User: The target is the ferric uptake regulation protein: MRMTDQRRVIARVLQDASDHPDVDELYRRASTVDSNISISTVYRTVKLFEDAGIIEKHEFRDGRARYEPIPDEHHDHLIDVTSGDVIEFRNARIEALQEEIARELGYRIVDHRLELYAVPIDPKDKT

The starting design is a 76-residue minibinder: SAAEEDRAEDEIIAEVGAFANSPRTTPRQKRLARKGLLTYSLLKLSERQMRELFRGLQTGSQAAQDAIEAFLKALQ

Here is the predicted structure of the unmutated complex.
């Protein structure tokens, strides 16, 4: 199998993911498409894509790096600590406050990362 | 050969990625370069098309960026 074809499979798996898979999960999904893909190929491909800036790497508190395609718009993350689910959000008021604080300290923000770790208010409501 | 094609792909991804990651490129250039690279990695662009898109982005031209954006949207 050509490396280009295997990279295509990995790129497709990443593009189609609606969650934030780690490398083991990417490998598991890619292997169902092409059983010849090695975990080392997945690591190299993810590194290549991360270095090129077409995917983002997230190191949440669970200690495993998770990946997603670079989003069209910035978003922050809320992590449900009971399920491990990651919810994407963006709030303009938070963004404005971050910029105001930085300006008061004499800085312009070039990037930020906000992670909220939370539990559902009512597990029965599926909210 | 397959080995030569793999090296060419690696070189293109690295080169366009370096452009996209440069502090001298505008946010729009970064976004279009990265979208082009993803499209290329999914084999919806040929090597020639990817290089032409890259050359267009390097000019900084608003018209080139408009054309590239329209082209990439048509491929989605």
């Amino acid at each position: 199998m050509r490396m280009t074809d295997q990279r295509r499979v990995i790129a497709r798996v990443l593009q189609d993911a609606s969650d934030h898979p780690d490398v083991d999960e990417l490998y598991r999904r890619a292997s169902t498409v092409d059983s010849n893909i090695s975990i080392s190929t997945v690591y190299r491909t993810v590194k290549l894509f991360e270095d090129a800036g077409i995917i983002e790497k997230h190191e949440f508190r669970d200690g495993r790096a998770r990946y997603e395609p670079i989003p069209d718009e910035h978003h922050d993350h809320l992590i449900d600590v009971t399920s491990g689910d990651v919810i994407e959000f963006r709030n303009a008021r938070i963004e404005a406050l971050q910029e105001e604080i930085a300006r008061e300290l004499g800085y312009r923000i070039v990037d930020h990362r906000l992670e909220l770790y939370a539990v559902p208010i009512d597990p029965k409501d599926k909210t | 050969s397959a080995a030569e094609e793999d090296r060419a792909e690696d070189e293109i991804i690295a080169e366009v990625g370096a452009f996209a990651n440069s502090p001298r490129t505008t946010p729009r250039q970064k976004r279009l370069a990265r979208k082009g690279l993803l499209t290329y990695s999914l084999l919806k662009l040929s090597e020639r098309q990817m290089r032409e898109l890259f050359r267009g982005l390097q000019t900084g031209s608003q018209a080139a960026q408009d054309a590239i954006e329209a082209f990439l949207k048509a491929l989605q």

Where do they meet?

Expert: All structures and binding effects here are computed, and none has been tested experimentally. The binder's first helix lies against target Arg2, Met3, Thr4, Arg7, Leu48 and Asp51. Its second helix and the following loop cover target Ala11, Phe49, Gly53 and Ile54, along with the positively charged Arg8 and Arg12.

User: Call the best design so far the template, and compare each candidate with it. How does the binder mutation Leu42His look for binding?

Expert: Poor; predicted binding deteriorates. Leu42, in the binder's second helix, rests against target Ala11 and Arg12. Histidine is more polar and may suit that surface less, but this candidate cannot be placed reliably on the target.

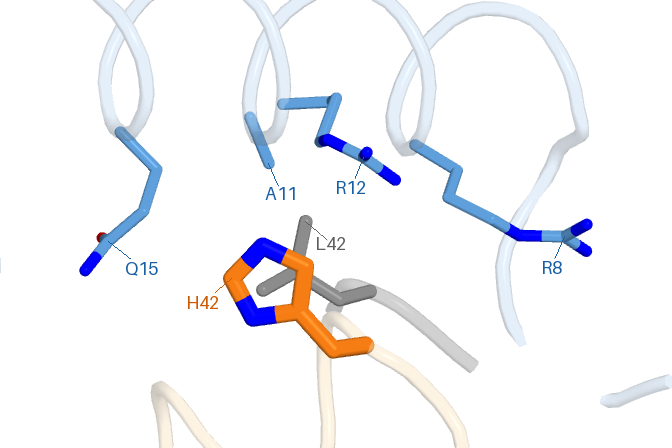
Leu42His, with the old side chain gray, the new one orange, and target Arg8, Ala11, Arg12 and Gln15 blue. The close-ups each come from a single predicted structure, whose polar contacts are dashed; the text counts only contacts that most of the models share.

User: Does Lys35Tyr tend to improve or spoil binding?

Expert: It is predicted to spoil it. This second-helix lysine only grazes target Asp72. Tyrosine removes a positive charge near that acid, which may matter, though the candidate's bound position is too uncertain to tell.

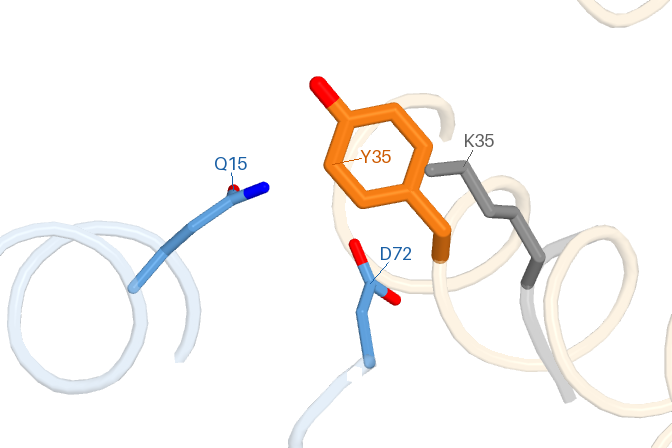
Lys35Tyr with target Gln15 and Asp72.

User: Is Leu37Glu expected to keep, gain or lose binding?

Expert: It is expected to lose binding. The leucine, also in the second helix, sits against target Ile54. No dependable arrangement emerges with glutamate, plausibly because a charge is costly to bury against a hydrophobic side chain.

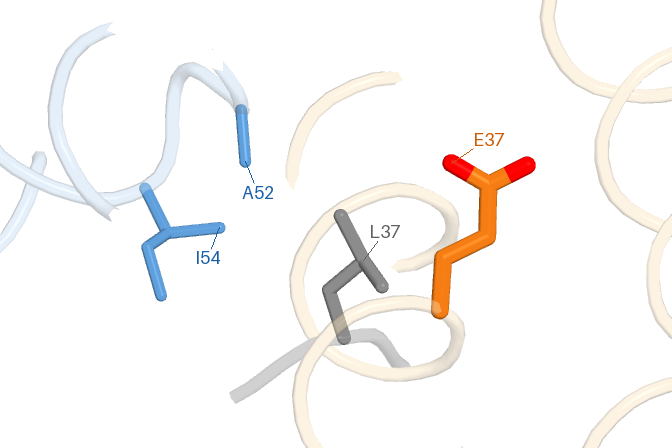
Leu37Glu with target Ala52 and Ile54.

User: Rate Asp6Met as positive, negative or null for affinity.

Expert: Null, by prediction. The first-helix aspartate touches target Met3 and hydrogen-bonds to the Met3 and Thr4 backbone and the Thr4 side chain. Methionine gives up those bonds and lies against target Met3 and Arg7, while binder Glu9 gains a salt bridge to Arg7. These changes may cancel, and the template stays.

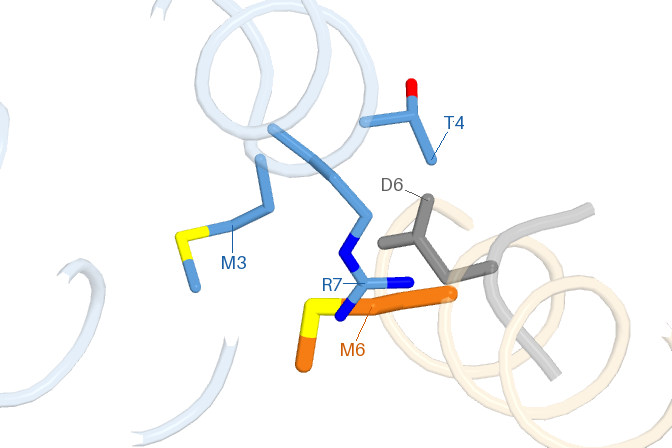
Asp6Met with target Met3, Thr4 and Arg7.

User: How does Lys44Glu look?

Expert: Poor; modelled binding weakens. This loop lysine sits near target Arg12, another positive charge, so reversing it might seem helpful. Yet the candidate has no trustworthy placement, and the contacts do not explain the loss.

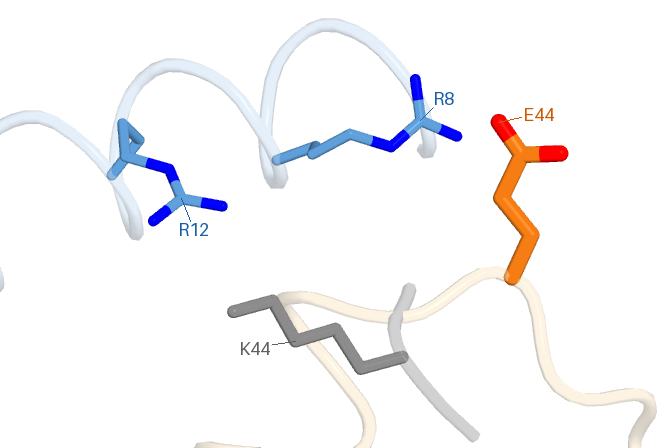
Lys44Glu laid onto the template's pose, with target Arg8 and Arg12.

User: Does Leu42Asp improve or spoil binding?

Expert: The prediction is that it spoils it. As with histidine, how the candidate docks is unclear. Short, charged aspartate is probably a poor substitute for leucine's nonpolar contact with target Ala11 and Arg12.

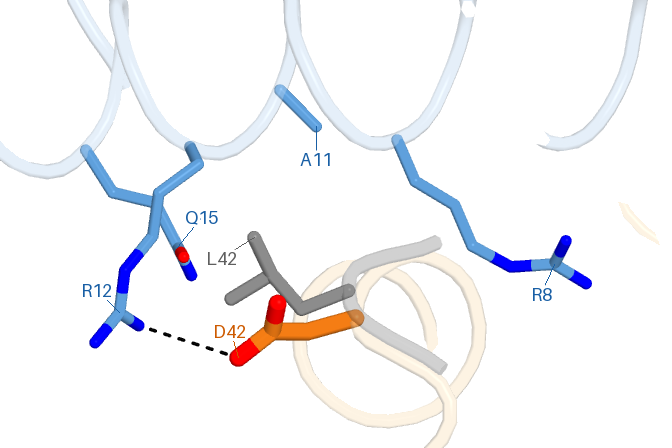
Leu42Asp with target Arg8, Ala11, Arg12 and Gln15.

User: Should Ile13Tyr keep, gain or lose binding?

Expert: It is expected to keep it. The first-helix isoleucine meets target Leu48, and tyrosine reaches Phe49 too. Binder Glu9 and Lys44 gain salt bridges to target Arg7 and Asp5 respectively, and Lys44 replaces binder Leu43 against target Arg8. There seems to be room for a ring but no net benefit, so isoleucine stays.

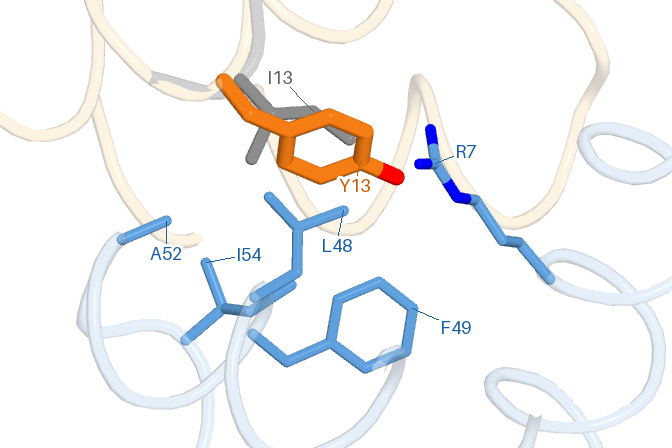
Ile13Tyr with target Arg7, Leu48, Phe49, Ala52 and Ile54.

User: Rate Asp10Asn for affinity.

Expert: Most likely null, as computed. The first-helix aspartate's salt bridge to target Arg7 becomes a hydrogen bond from neutral asparagine. Binder Glu9 pairs with that arginine instead, perhaps compensating. The starting design remains the template.

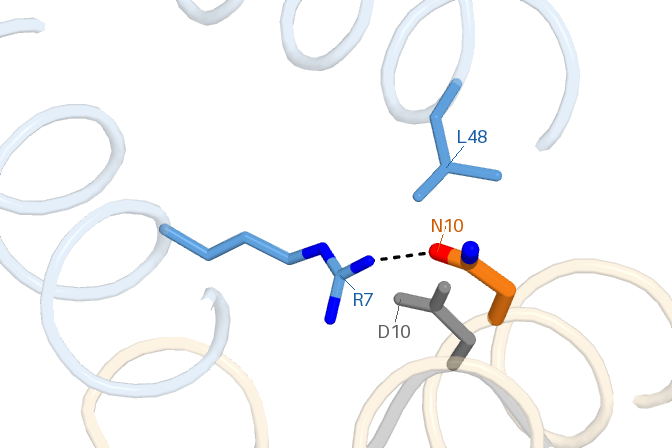
Asp10Asn with target Arg7 and Leu48.

User: How does Ser41Ile look for binding?

Expert: Very promising: predicted binding improves greatly. The second-helix serine touches target Phe49. Isoleucine keeps that contact, and its backbone hydrogen-bonds to target Arg8. A larger, hydrophobic side chain probably covers the aromatic ring better than a small polar one. Binder Glu9 also pairs with target Arg7, but it did so in earlier candidates without a net gain. Ser41Ile joins the template.

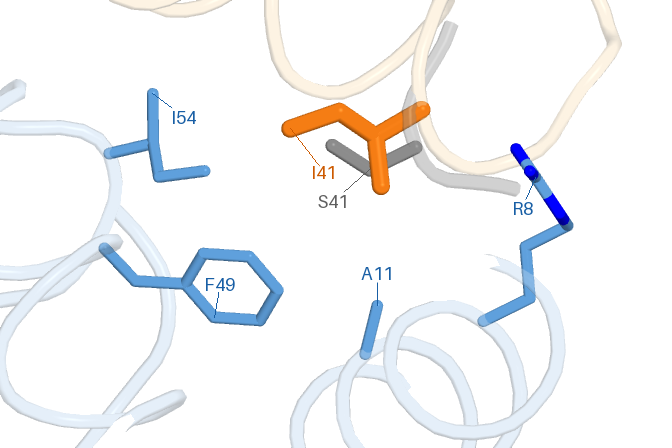
Ser41Ile with target Arg8, Ala11, Phe49 and Ile54.

User: On that template, does Arg34His improve or spoil binding?

Expert: It spoils it, in the model. The second-helix arginine lies across target Gly53 and Ile54 and hydrogen-bonds to the Gly53 backbone. Histidine retains all this and adds a bond to the target's Ala52 backbone, so the contacts leave the decline unexplained.

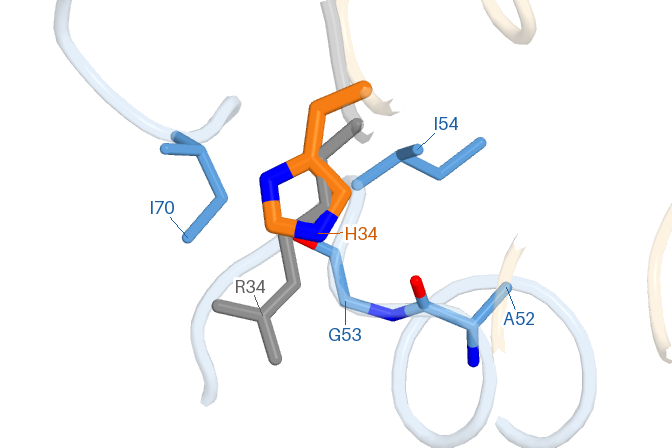
Arg34His with target Ala52, Gly53, Ile54 and Ile70.

User: With binder Ile41 in place, is Leu42His expected to keep, gain or lose binding?

Expert: It is again expected to lose binding. This time histidine settles against target Ala11 and Arg12, as leucine does, and hydrogen-bonds to target Gln15. That bond apparently does not repay the loss of leucine's nonpolar surface.

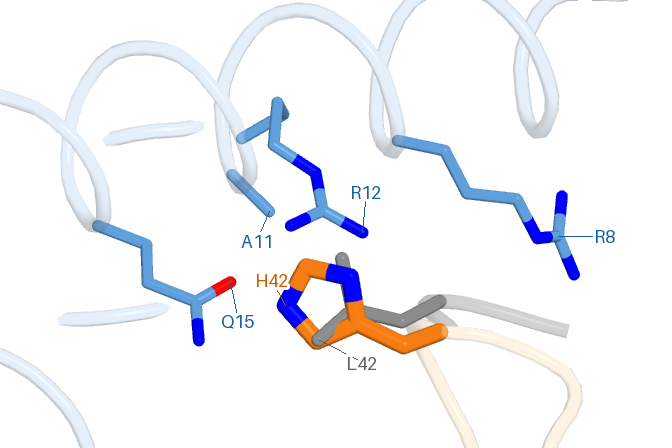
Leu42His with target Arg8, Ala11, Arg12 and Gln15.

User: Rate Arg34Asn, Lys35Asn and Leu43Trp together.

Expert: Negative for predicted affinity. Binder Asn34 preserves arginine's contacts with target Gly53 and Ile54. Binder Lys35 forms a salt bridge to target Asp72 in this template, whereas asparagine finds no lasting partner. In the loop, tryptophan keeps leucine's contact with target Arg8 and adds Asp5. The lost bridge could contribute, but no mutation can be blamed alone, and none is kept.

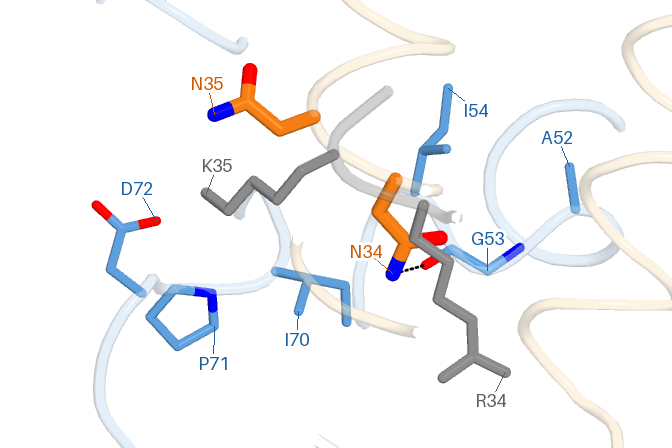
Arg34Asn and Lys35Asn with target Gly53, Ile54, Ile70 and Asp72.

User: How do Asp10Glu, Ala20Ile and Leu38Met look together?

Expert: Promising: computed binding improves. In the first helix, the longer Glu10 keeps the salt bridge to target Arg7 and also lies against it. Binder Ala20 only brushes target Ala52, while Ile20 rests on target Gly53. In the second helix, Leu38 hardly reaches target Ala11 and Ile54, while Met38 makes firm contact with Ile54.

Binder Asp6 also shifts: it gains contact with target Met3 and a bond to the Thr4 backbone, but loses its packing against Thr4 and a salt bridge to target Arg2. Longer side chains may fill gaps, though their contributions cannot be separated. All three mutations enter the template.

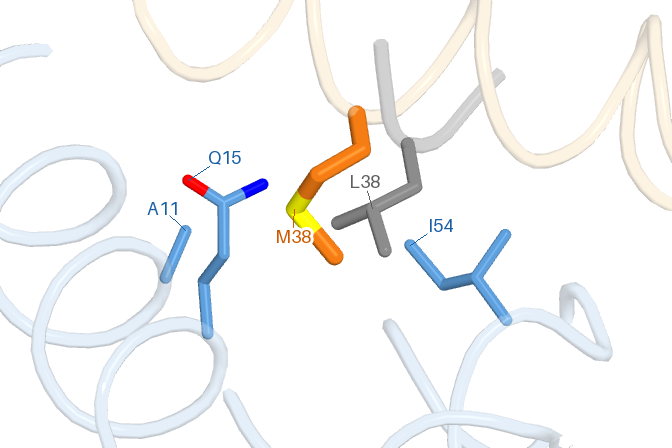
Leu38Met with target Ala11, Gln15 and Ile54.

User: Does Glu5Asn tend to improve or spoil binding?

Expert: It seems to do neither in the predictions. In this comparison the first-helix glutamate merely skims target Thr4, and asparagine skims Arg2 and Thr4. Such light contact probably contributes little, and glutamate stays.

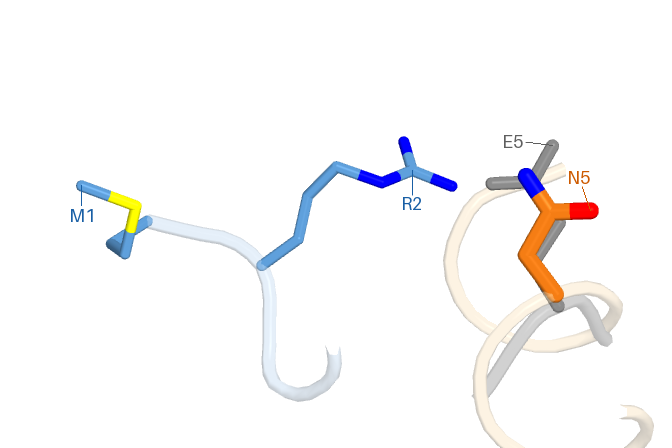
Glu5Asn with target Met1 and Arg2.

User: Is Glu9Gln likely to keep, gain or lose binding?

Expert: It is predicted to gain binding. Both first-helix side chains lean on target Thr4, but glutamine replaces the salt bridge to target Arg7 with a hydrogen bond, and binder Ile41 now touches that arginine too. With binder Glu10 already supplying a negative charge, a neutral neighbor may let the arginine settle better. Glu9Gln is carried forward.

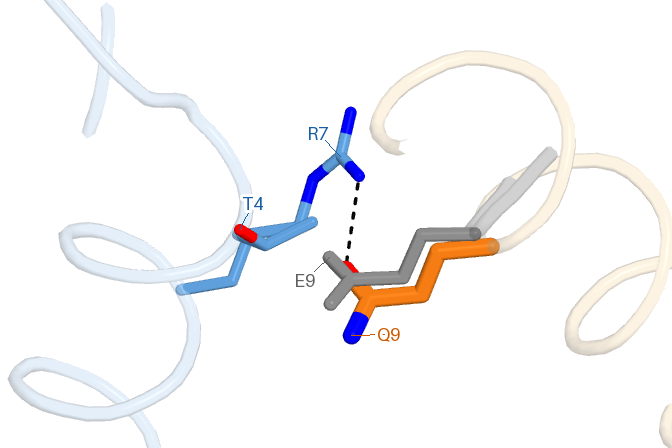
Glu9Gln with target Thr4 and Arg7.

User: Rate Asn21Gln as positive, negative or null.

Expert: Null for modelled affinity. Either amide hydrogen-bonds from the first helix to the backbone of target Asp51, so extra length seems to offer nothing. Binder Arg34 loses its bond to the target's Gly53 backbone without evident cost. The template is unchanged.

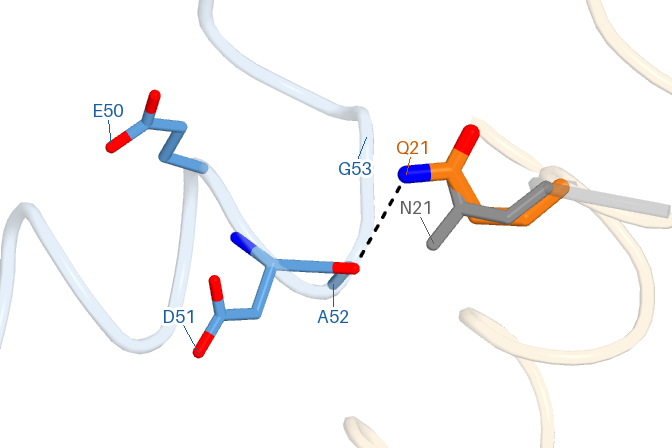
Asn21Gln with target Glu50, Asp51, Ala52 and Gly53.

User: Which design comes out best overall?

Expert: The one carrying Glu9Gln, Asp10Glu, Ala20Ile, Leu38Met and Ser41Ile. It is predicted to bind far better than the start, with a confidently modelled interface.

Its sequence is: SAAEEDRAQEEIIAEVGAFINSPRTTPRQKRLARKGLMTYILLKLSERQMRELFRGLQTGSQAAQDAIEAFLKALQ

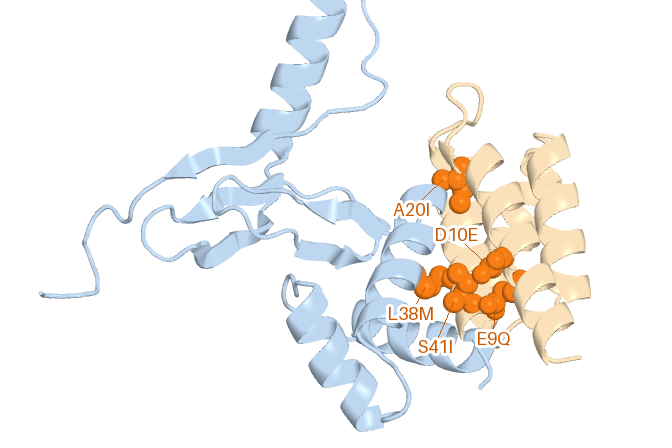
The whole final complex, with the target pale blue, the binder pale orange, and side chains that differ from the start as orange spheres.

User: What does this target want from a binder?

Expert: The predictions favor a hydrophobic face on the binder's second helix: Ile41 against target Phe49 above all, Leu37 against target Ile54, and Leu42 against target Ala11 and Arg12. Around target Arg7, they favor neutral Gln9 beside acidic Glu10 on the binder. Support for binder Glu10, Ile20 and Met38 applies only to the group.

They also favor keeping binder Arg34 over target Gly53, Lys35 near target Asp72, and Lys44 in the binder's loop. Binder positions 5, 6, 13 and 21 tolerate the alternatives tried. The changes to avoid, by prediction, are polar or charged replacements for binder Leu37 and Leu42, and removal of the positive charges at 34, 35 and 44. An added hydrogen bond alone is no reason to expect tighter binding.